# Substitutions in a minibinder against archaeal phosphopantetheine adenylyltransferase

The target was phosphopantetheine adenylyltransferase from Archaea.

Target sequence: MEHKYRKVAIGGTFDPFHRGHRALIDAAFSIGDEVLIGLSSDELAQRMGKSPDRSFEERACDLLEYLESKYRDRIYAIYKLEDPFGPLAQDPSIEALVVSPETEGRGSAANAARKSRGLSEVDVVRIDFVLAEDGEPISSRRIRKGEIDKEGRML

Starting binder sequence: MIKRVRVRFSDGREKLMRLDDDRFHEYIIELLRGLKIVRFIRPYLSEKTVPSGDVQVEVEVER

Modelled complex:
Amino acid sequence: MEHKYRKVAIGGTFDPFHRGHRALIDAAFSIGDEVLIGLSSDELAQRMGKSPDRSFEERACDLLEYLESKYRDRIYAIYKLEDPFGPLAQDPSIEALVVSPETEGRGSAANAARKSRGLSEVDVVRIDFVLAEDGEPISSRRIRKGEIDKEGRML
Amino acid sequence: MIKRVRVRFSDGREKLMRLDDDRFHEYIIELLRGLKIVRFIRPYLSEKTVPSGDVQVEVEVER
Repeated sequence: MEHKYRKVAIGGTFDPFHRGHRALIDAAFSIGDEVLIGLSSDELAQRMGKSPDRSFEERACDLLEYLESKYRDRIYAIYKLEDPFGPLAQDPSIEALVVSPETEGRGSAANAARKSRGLSEVDVVRIDFVLAEDGEPISSRRIRKGEIDKEGRML
Repeated sequence: MIKRVRVRFSDGREKLMRLDDDRFHEYIIELLRGLKIVRFIRPYLSEKTVPSGDVQVEVEVER
């Protein structure tokens, strides 16, 4: 089936890997023929204040497990991010960026970087909050604090 | 399951391997340790059916 965009980007730290992250990935595959997934290096995640519990290798393993279980018949790439933009600032073939409400600001920053390099803007596609049982957003912080599990169920 | 994995590097090298799921995951993680992008493509080779689990991986070698 032909999708709206030829190549769609998403990015994140993906730690802990939860239902909100899966929704982001699923949305990208629903609108793109190919999906580029940026995965933050440990160093970048630290500079961004994320402080993941898992190493890059452990996070990549979780991500790859999901992709190969659900999207093994699709074209996708994993890119190790050493800066906030990675290929998003350099690859003219990327047509859209899927963001969550938490990362919504990345769209305008990415398009500013692309414009400074003479690249076309990407469409910024926003997904809705993925909610826990209590009606509040699922987030890595809440999972680390023991408030909810990775599916958003109350603990 | 054993799958055939064809790896094409941007410098023209090609590697063909037979890997089970665990070794495939380990290999991809090793590639990501040393390189910045790994791209997964469904097999493009079969005129009829894709062999079980076969995959082509393209890797950009940083210059």

All structures and binding effects described here were computed, and none was measured.

## Trial 1: L32A and F40V

L32A with F40V lowered predicted affinity relative to the starting design, which remained the parent (the best design so far). Binder L32, in helix 1, had rested against target F56 and I78, and binder F40, in strand 3, against target L64, Y76 and I78. The variant could not be placed reliably. Both smaller side chains probably covered less of this hydrophobic surface.

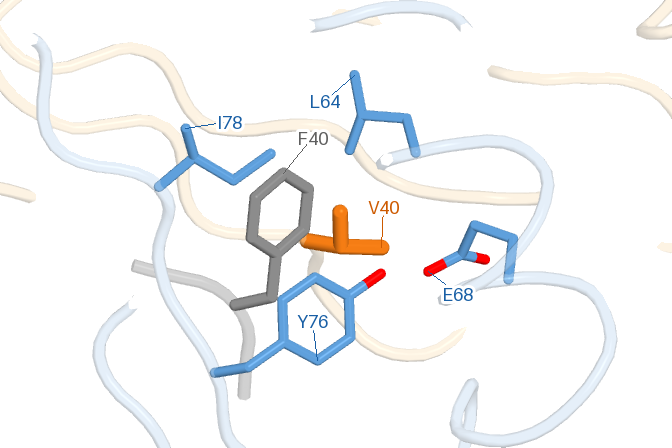
F40V, with the old side chain in gray, the new one in orange, and target L64, E68, Y76 and I78 in blue. Each close-up shows one of several predicted models, with close polar atoms joined by dashes; the text follows the consensus of the predictions, so the two can differ.

## Trial 2: L32V and I41S

L32V with I41S was disfavored by the calculation. No dependable complex emerged, but valine, shorter than leucine and less suited to a helix, may have fallen short of target F56 and I78. Binder I41, in strand 3, had only grazed target I75, and the effect of making it polar was not isolated.

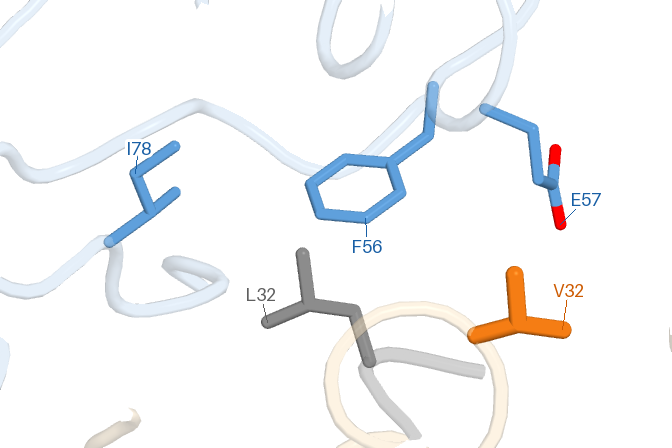
L32V beside target F56, E57 and I78.

## Trial 3: I28S and V38F

With I28S and V38F, predicted affinity decreased. Binder I28, in helix 1, had contacted target L64, which a small, polar serine would cover poorly. Binder V38, in strand 3, had formed a backbone hydrogen bond with target I78, a pairing that a bulky ring might disturb. The variant's placement was too uncertain to confirm either explanation.

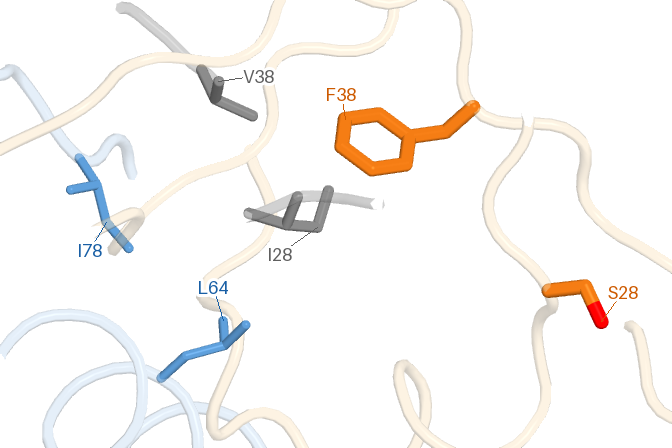
V38F and I28S laid onto the parent's pose, with target L64 and I78.

## Trial 4: I28L

I28L alone reduced predicted affinity. Leucine retained the size and hydrophobicity of the isoleucine that had met target L64, yet the variant had no reliable binding pose. This suggested that the fit depended on where the side chain branched.

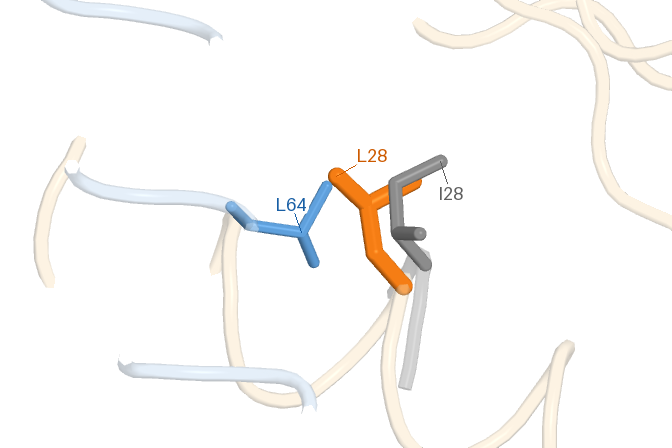
I28L next to target L64.

## Trial 5: F24H and R42G

The pair F24H and R42G was disfavored by the calculation. Binder F24, in helix 1, had lain against target E68, while binder loop residue R42 had contacted target R72 and D73 and hydrogen-bonded to the R72 backbone. The new contacts could not be established. A smaller, more polar ring or a more flexible loop could each have contributed.

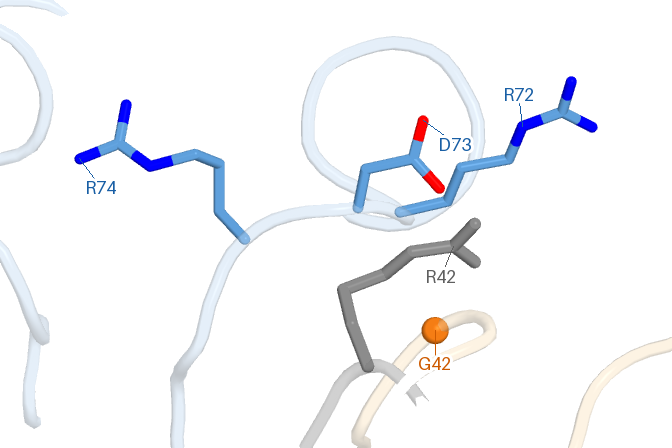
R42G near target R72, D73 and R74.

## Trial 6: K36E and I37V

K36E and I37V together decreased predicted affinity. Binder K36, in a loop, and I37, in strand 3, had both touched target Y79, with I37 also reaching target A77. Without a trustworthy pose, the cause remained open. The charge reversal may have suited this rather acidic target face poorly, and valine also offered less surface for packing.

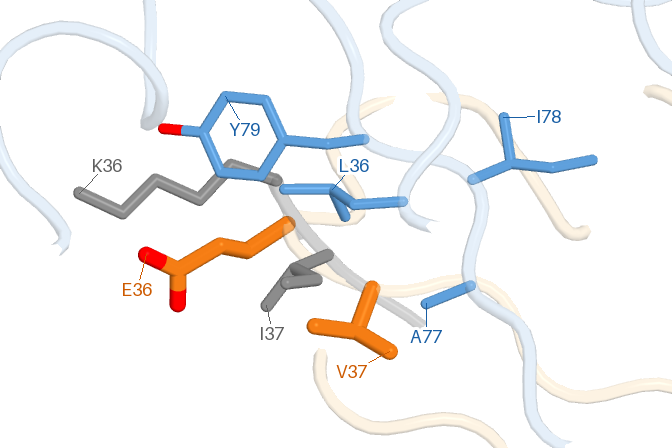
K36E and I37V with target L36, A77, I78 and Y79.

## Trial 7: S10A and H25I

S10A with H25I increased predicted affinity, and this variant became the parent. In helix 1, binder H25 had contacted only target L64, whereas I25 lay against target C61, L64 and E65. Binder loop position 10 made no lasting target contact in either form, and binder F40 lost its contact with target I78. Broader nonpolar packing along the target helix was the likelier explanation, although H25I was not tested alone.

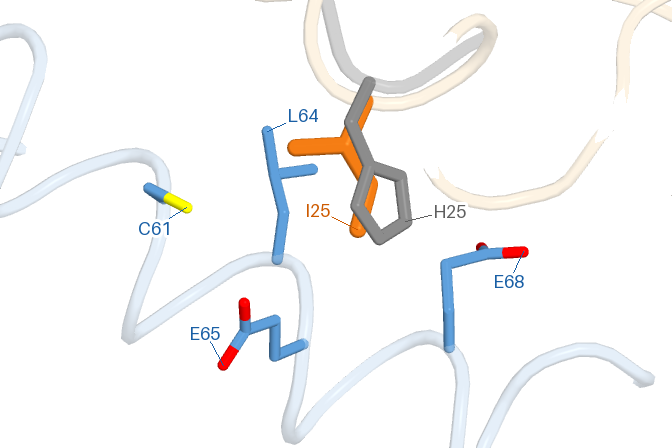
H25I with target C61, L64, E65 and E68.

## Trial 8: L32F and R39K

L32F with R39K was strongly disfavored by the calculation. The complex could not be modelled with confidence. Phenylalanine may have been too bulky for the space leucine occupied beside target F56 and I78. Binder R39, in strand 3, had formed a salt bridge with target E34 and touched target A77; lysine kept the charge but perhaps lacked the necessary reach.

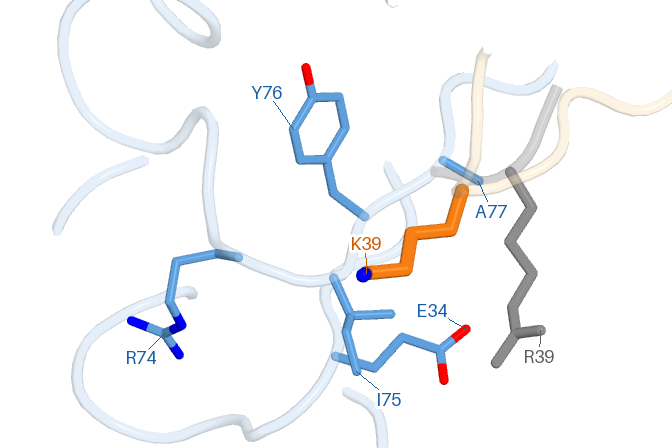
R39K among target E34, R74, I75, Y76 and A77.

## Trial 9: L32E

L32E caused a large decrease in predicted affinity. Although no reliable pose was obtained, the parent's geometry would put a carboxylate against hydrophobic target F56 and I78. Burying that charge while losing the leucine's packing probably accounted for the result.

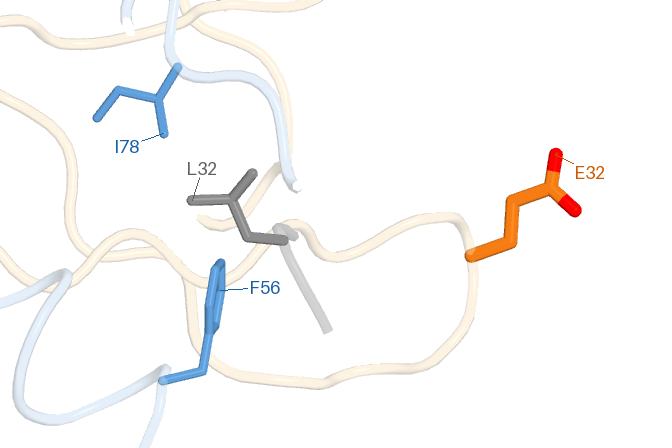
L32E superimposed on the parent's pose, with target F56 and I78.

## Trial 10: F24K and F40L

After F24K and F40L, predicted affinity fell sharply. The substitutions removed the rings that had met target E68 (binder position 24) and target L64 and Y76 (binder position 40), and the binding mode became uncertain. Lysine could in principle pair with target E68, but any such gain was apparently outweighed, perhaps by lost aromatic packing at either site.

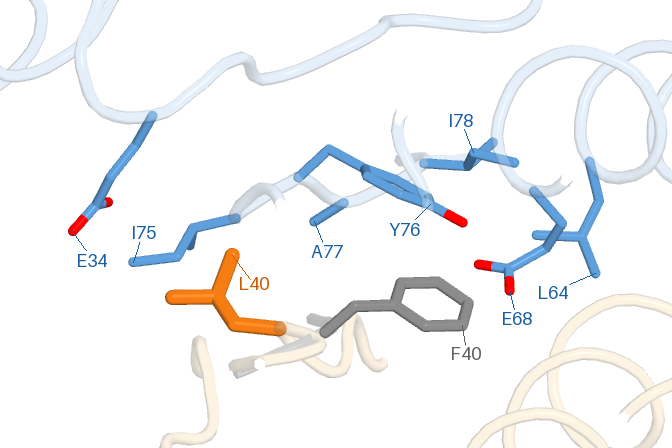
F40L and its target surroundings, including L64, E68, Y76 and I78.

## Trial 11: R33E

R33E was heavily disfavored by the calculation. Binder R33, in helix 1, had formed a salt bridge with target E57 and a backbone hydrogen bond to target K80. The variant's own contacts were unresolved, but reversing the charge most likely turned attraction to E57 into repulsion.

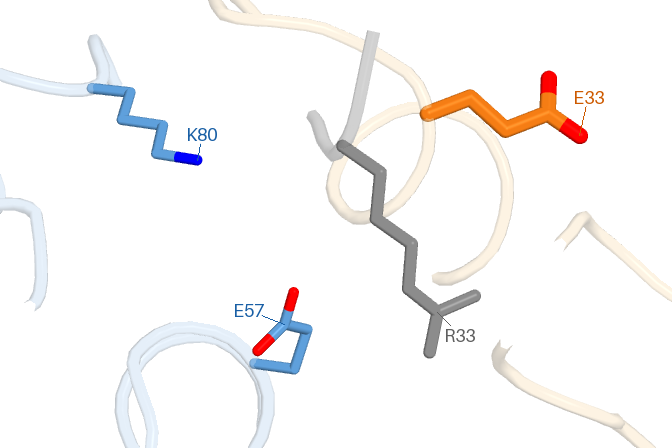
R33E with target E57 and K80.

## Trial 12: R42P

R42P greatly increased predicted affinity and was carried forward. In the trial 7 parent, binder R42 had only brushed target I75, whereas P42 settled against target D73 and R74. Binder I41 and L45 gained contacts with target I75, and binder F40 regained target I78, although binder R33 lost its hydrogen bond to target K80. Proline restricts the backbone and may have held the loop in a shape that seated its neighbors better.

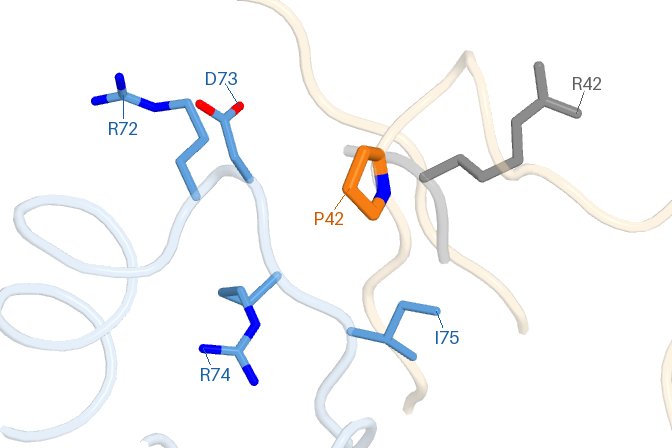
R42P alongside target R72, D73, R74 and I75.

## Trial 13: R23E and D54Y

R23E with D54Y was strongly favored by the calculation, and both entered the parent. Binder position 23, in helix 1, had no persistent target contact before or after. In strand 4, Y54 lightly touched target K7 and D91, where D54 had made no stable contact.

Elsewhere, binder L32, R33 and L35 gained packing against target Y79, E57 and K80, respectively, while binder F24 lost target E68 and binder K36 lost target Y79. These modest changes did not clearly explain so large an effect, and neither substitution could be credited alone.

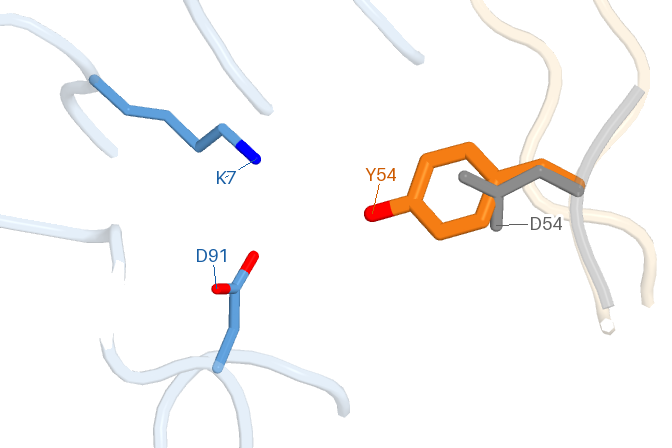
D54Y near target K7 and D91.

## Trial 14: R33K

R33K left predicted affinity about the same and was not retained. Lysine preserved the salt bridge with target E57 and added a contact with target F56. Taken with R33E, this suggested that positive charge mattered more here than the group carrying it.

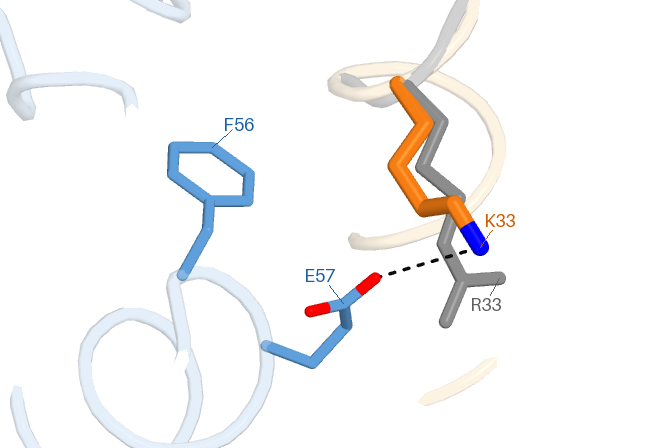
R33K beside target F56 and E57.

## Trial 15: V38Y and F40V

With V38Y and F40V, predicted affinity decreased steeply. Both positions lost their backbone hydrogen bonds, to target I78 and Y76 respectively. Binder Y38 instead touched target A77, and V40 met target I75 in place of L64, Y76 and I78. The binder shifted, gaining some contacts but losing others, including that of its L35 with target K80. Disrupted strand pairing and loss of the ring at position 40 were both plausible causes.

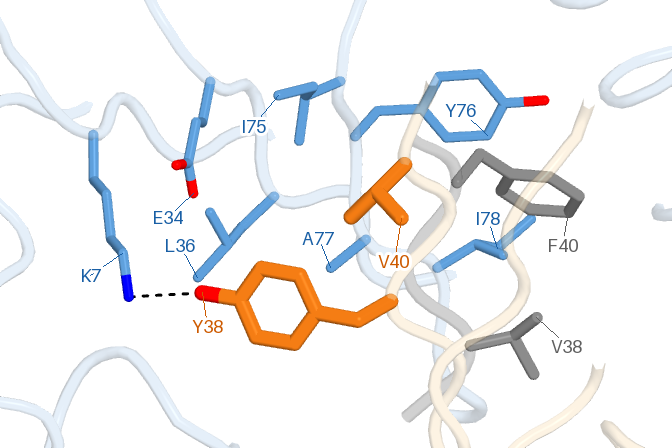
V38Y and F40V with target residues including I75, Y76, A77 and I78.

## Trial 16: R33K and I37V

R33K with I37V was neither favored nor disfavored by the calculation, so the parent was kept. Binder K33 again paired with target E57, and V37 maintained the contact with target Y79. Tolerance of valine here hinted that K36E had caused the decrease in trial 6, although that trial had a different parent.

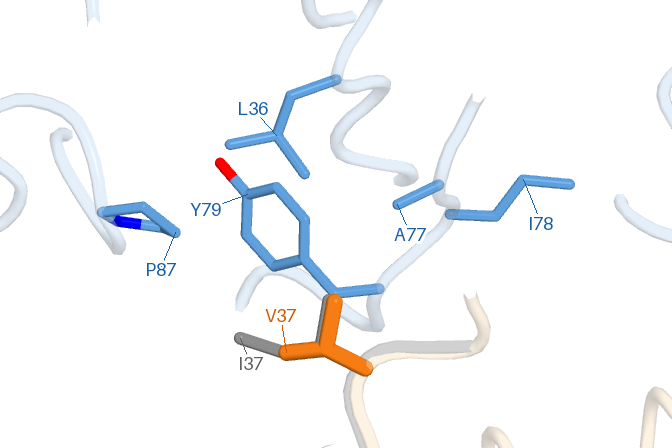
I37V among target L36, A77, I78, Y79 and P87.

## Trial 17: L16E and L35G

L16E and L35G made little difference to predicted affinity and were not carried forward. Binder position 16, in strand 2, had no consistent target contact in either form. Glycine at loop position 35 gave up leucine's contacts with target K80 and E82, which suggested that packing against these charged residues contributed little.

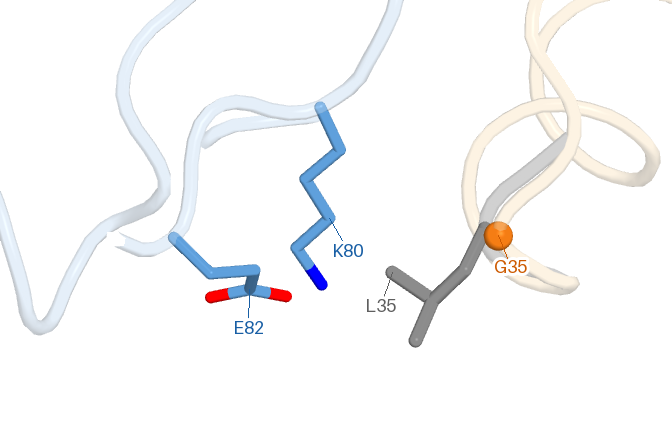
L35G near target K80 and E82.

## Trial 18: I29K and I37M

I29K with I37M lowered predicted affinity by a wide margin. In helix 1, binder I29 had contacted target E57 and A60; K29 touched only E57 and formed no salt bridge with it. Binder M37 kept target Y79 and added A77. Binder L32 and K36 gained backbone hydrogen bonds to target K80, and binder K3 a salt bridge with target E68, but binder L32 and L35 lost some packing. Poorer hydrophobic cover of target A60 may have been responsible, although a cost from methionine could not be excluded.

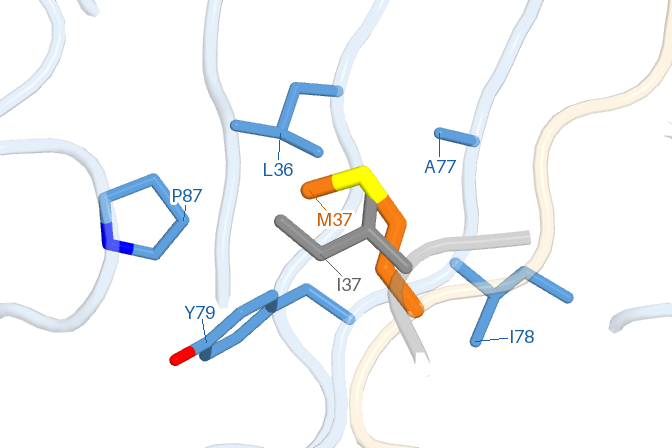
I37M with target L36, A77, I78, Y79 and P87.

## Final design

The trial 13 variant ranked best overall, with predicted affinity far above that of the starting design and a confidently modelled interface. It carried S10A, R23E, H25I, R42P and D54Y.

Final binder sequence: MIKRVRVRFADGREKLMRLDDDEFIEYIIELLRGLKIVRFIPPYLSEKTVPSGYVQVEVEVER

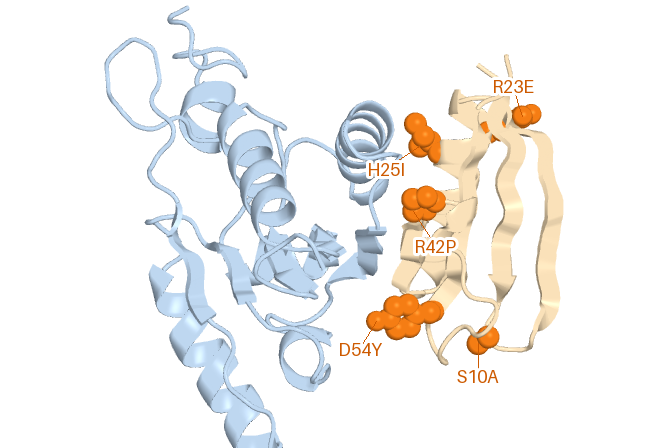
The final complex, with the target in pale blue, the binder in pale orange, and side chains that differ from the start as orange spheres.

## What the predictions favored

The predictions favored a binder helix with closely fitted aliphatic side chains: I25 against target C61, I28 against L64, I29 against E57 and A60, and L32 against F56, I78 and Y79. Binder position 33 was best served by a positive charge, either arginine or lysine, opposite target E57.

They also favored a binder strand paired through the backbones of V38 and F40 with target I78 and Y76. Along it, the best design placed the F40 ring against target L64, Y76 and I78, and R39 opposite target E34, while isoleucine or valine at position 37 served against target Y79. Proline was preferred at binder position 42, and binder E23 and Y54 were favored as a pair for unclear reasons.

The clearest changes to avoid were glutamate at binder position 32 or 33 and leucine at position 28. Variants that resized L32, shrank F40, enlarged V38, replaced F24 or R39, or put lysine at position 29 or glutamate at position 36 were also disfavored by the calculation, though each of those changes was tested only alongside another substitution.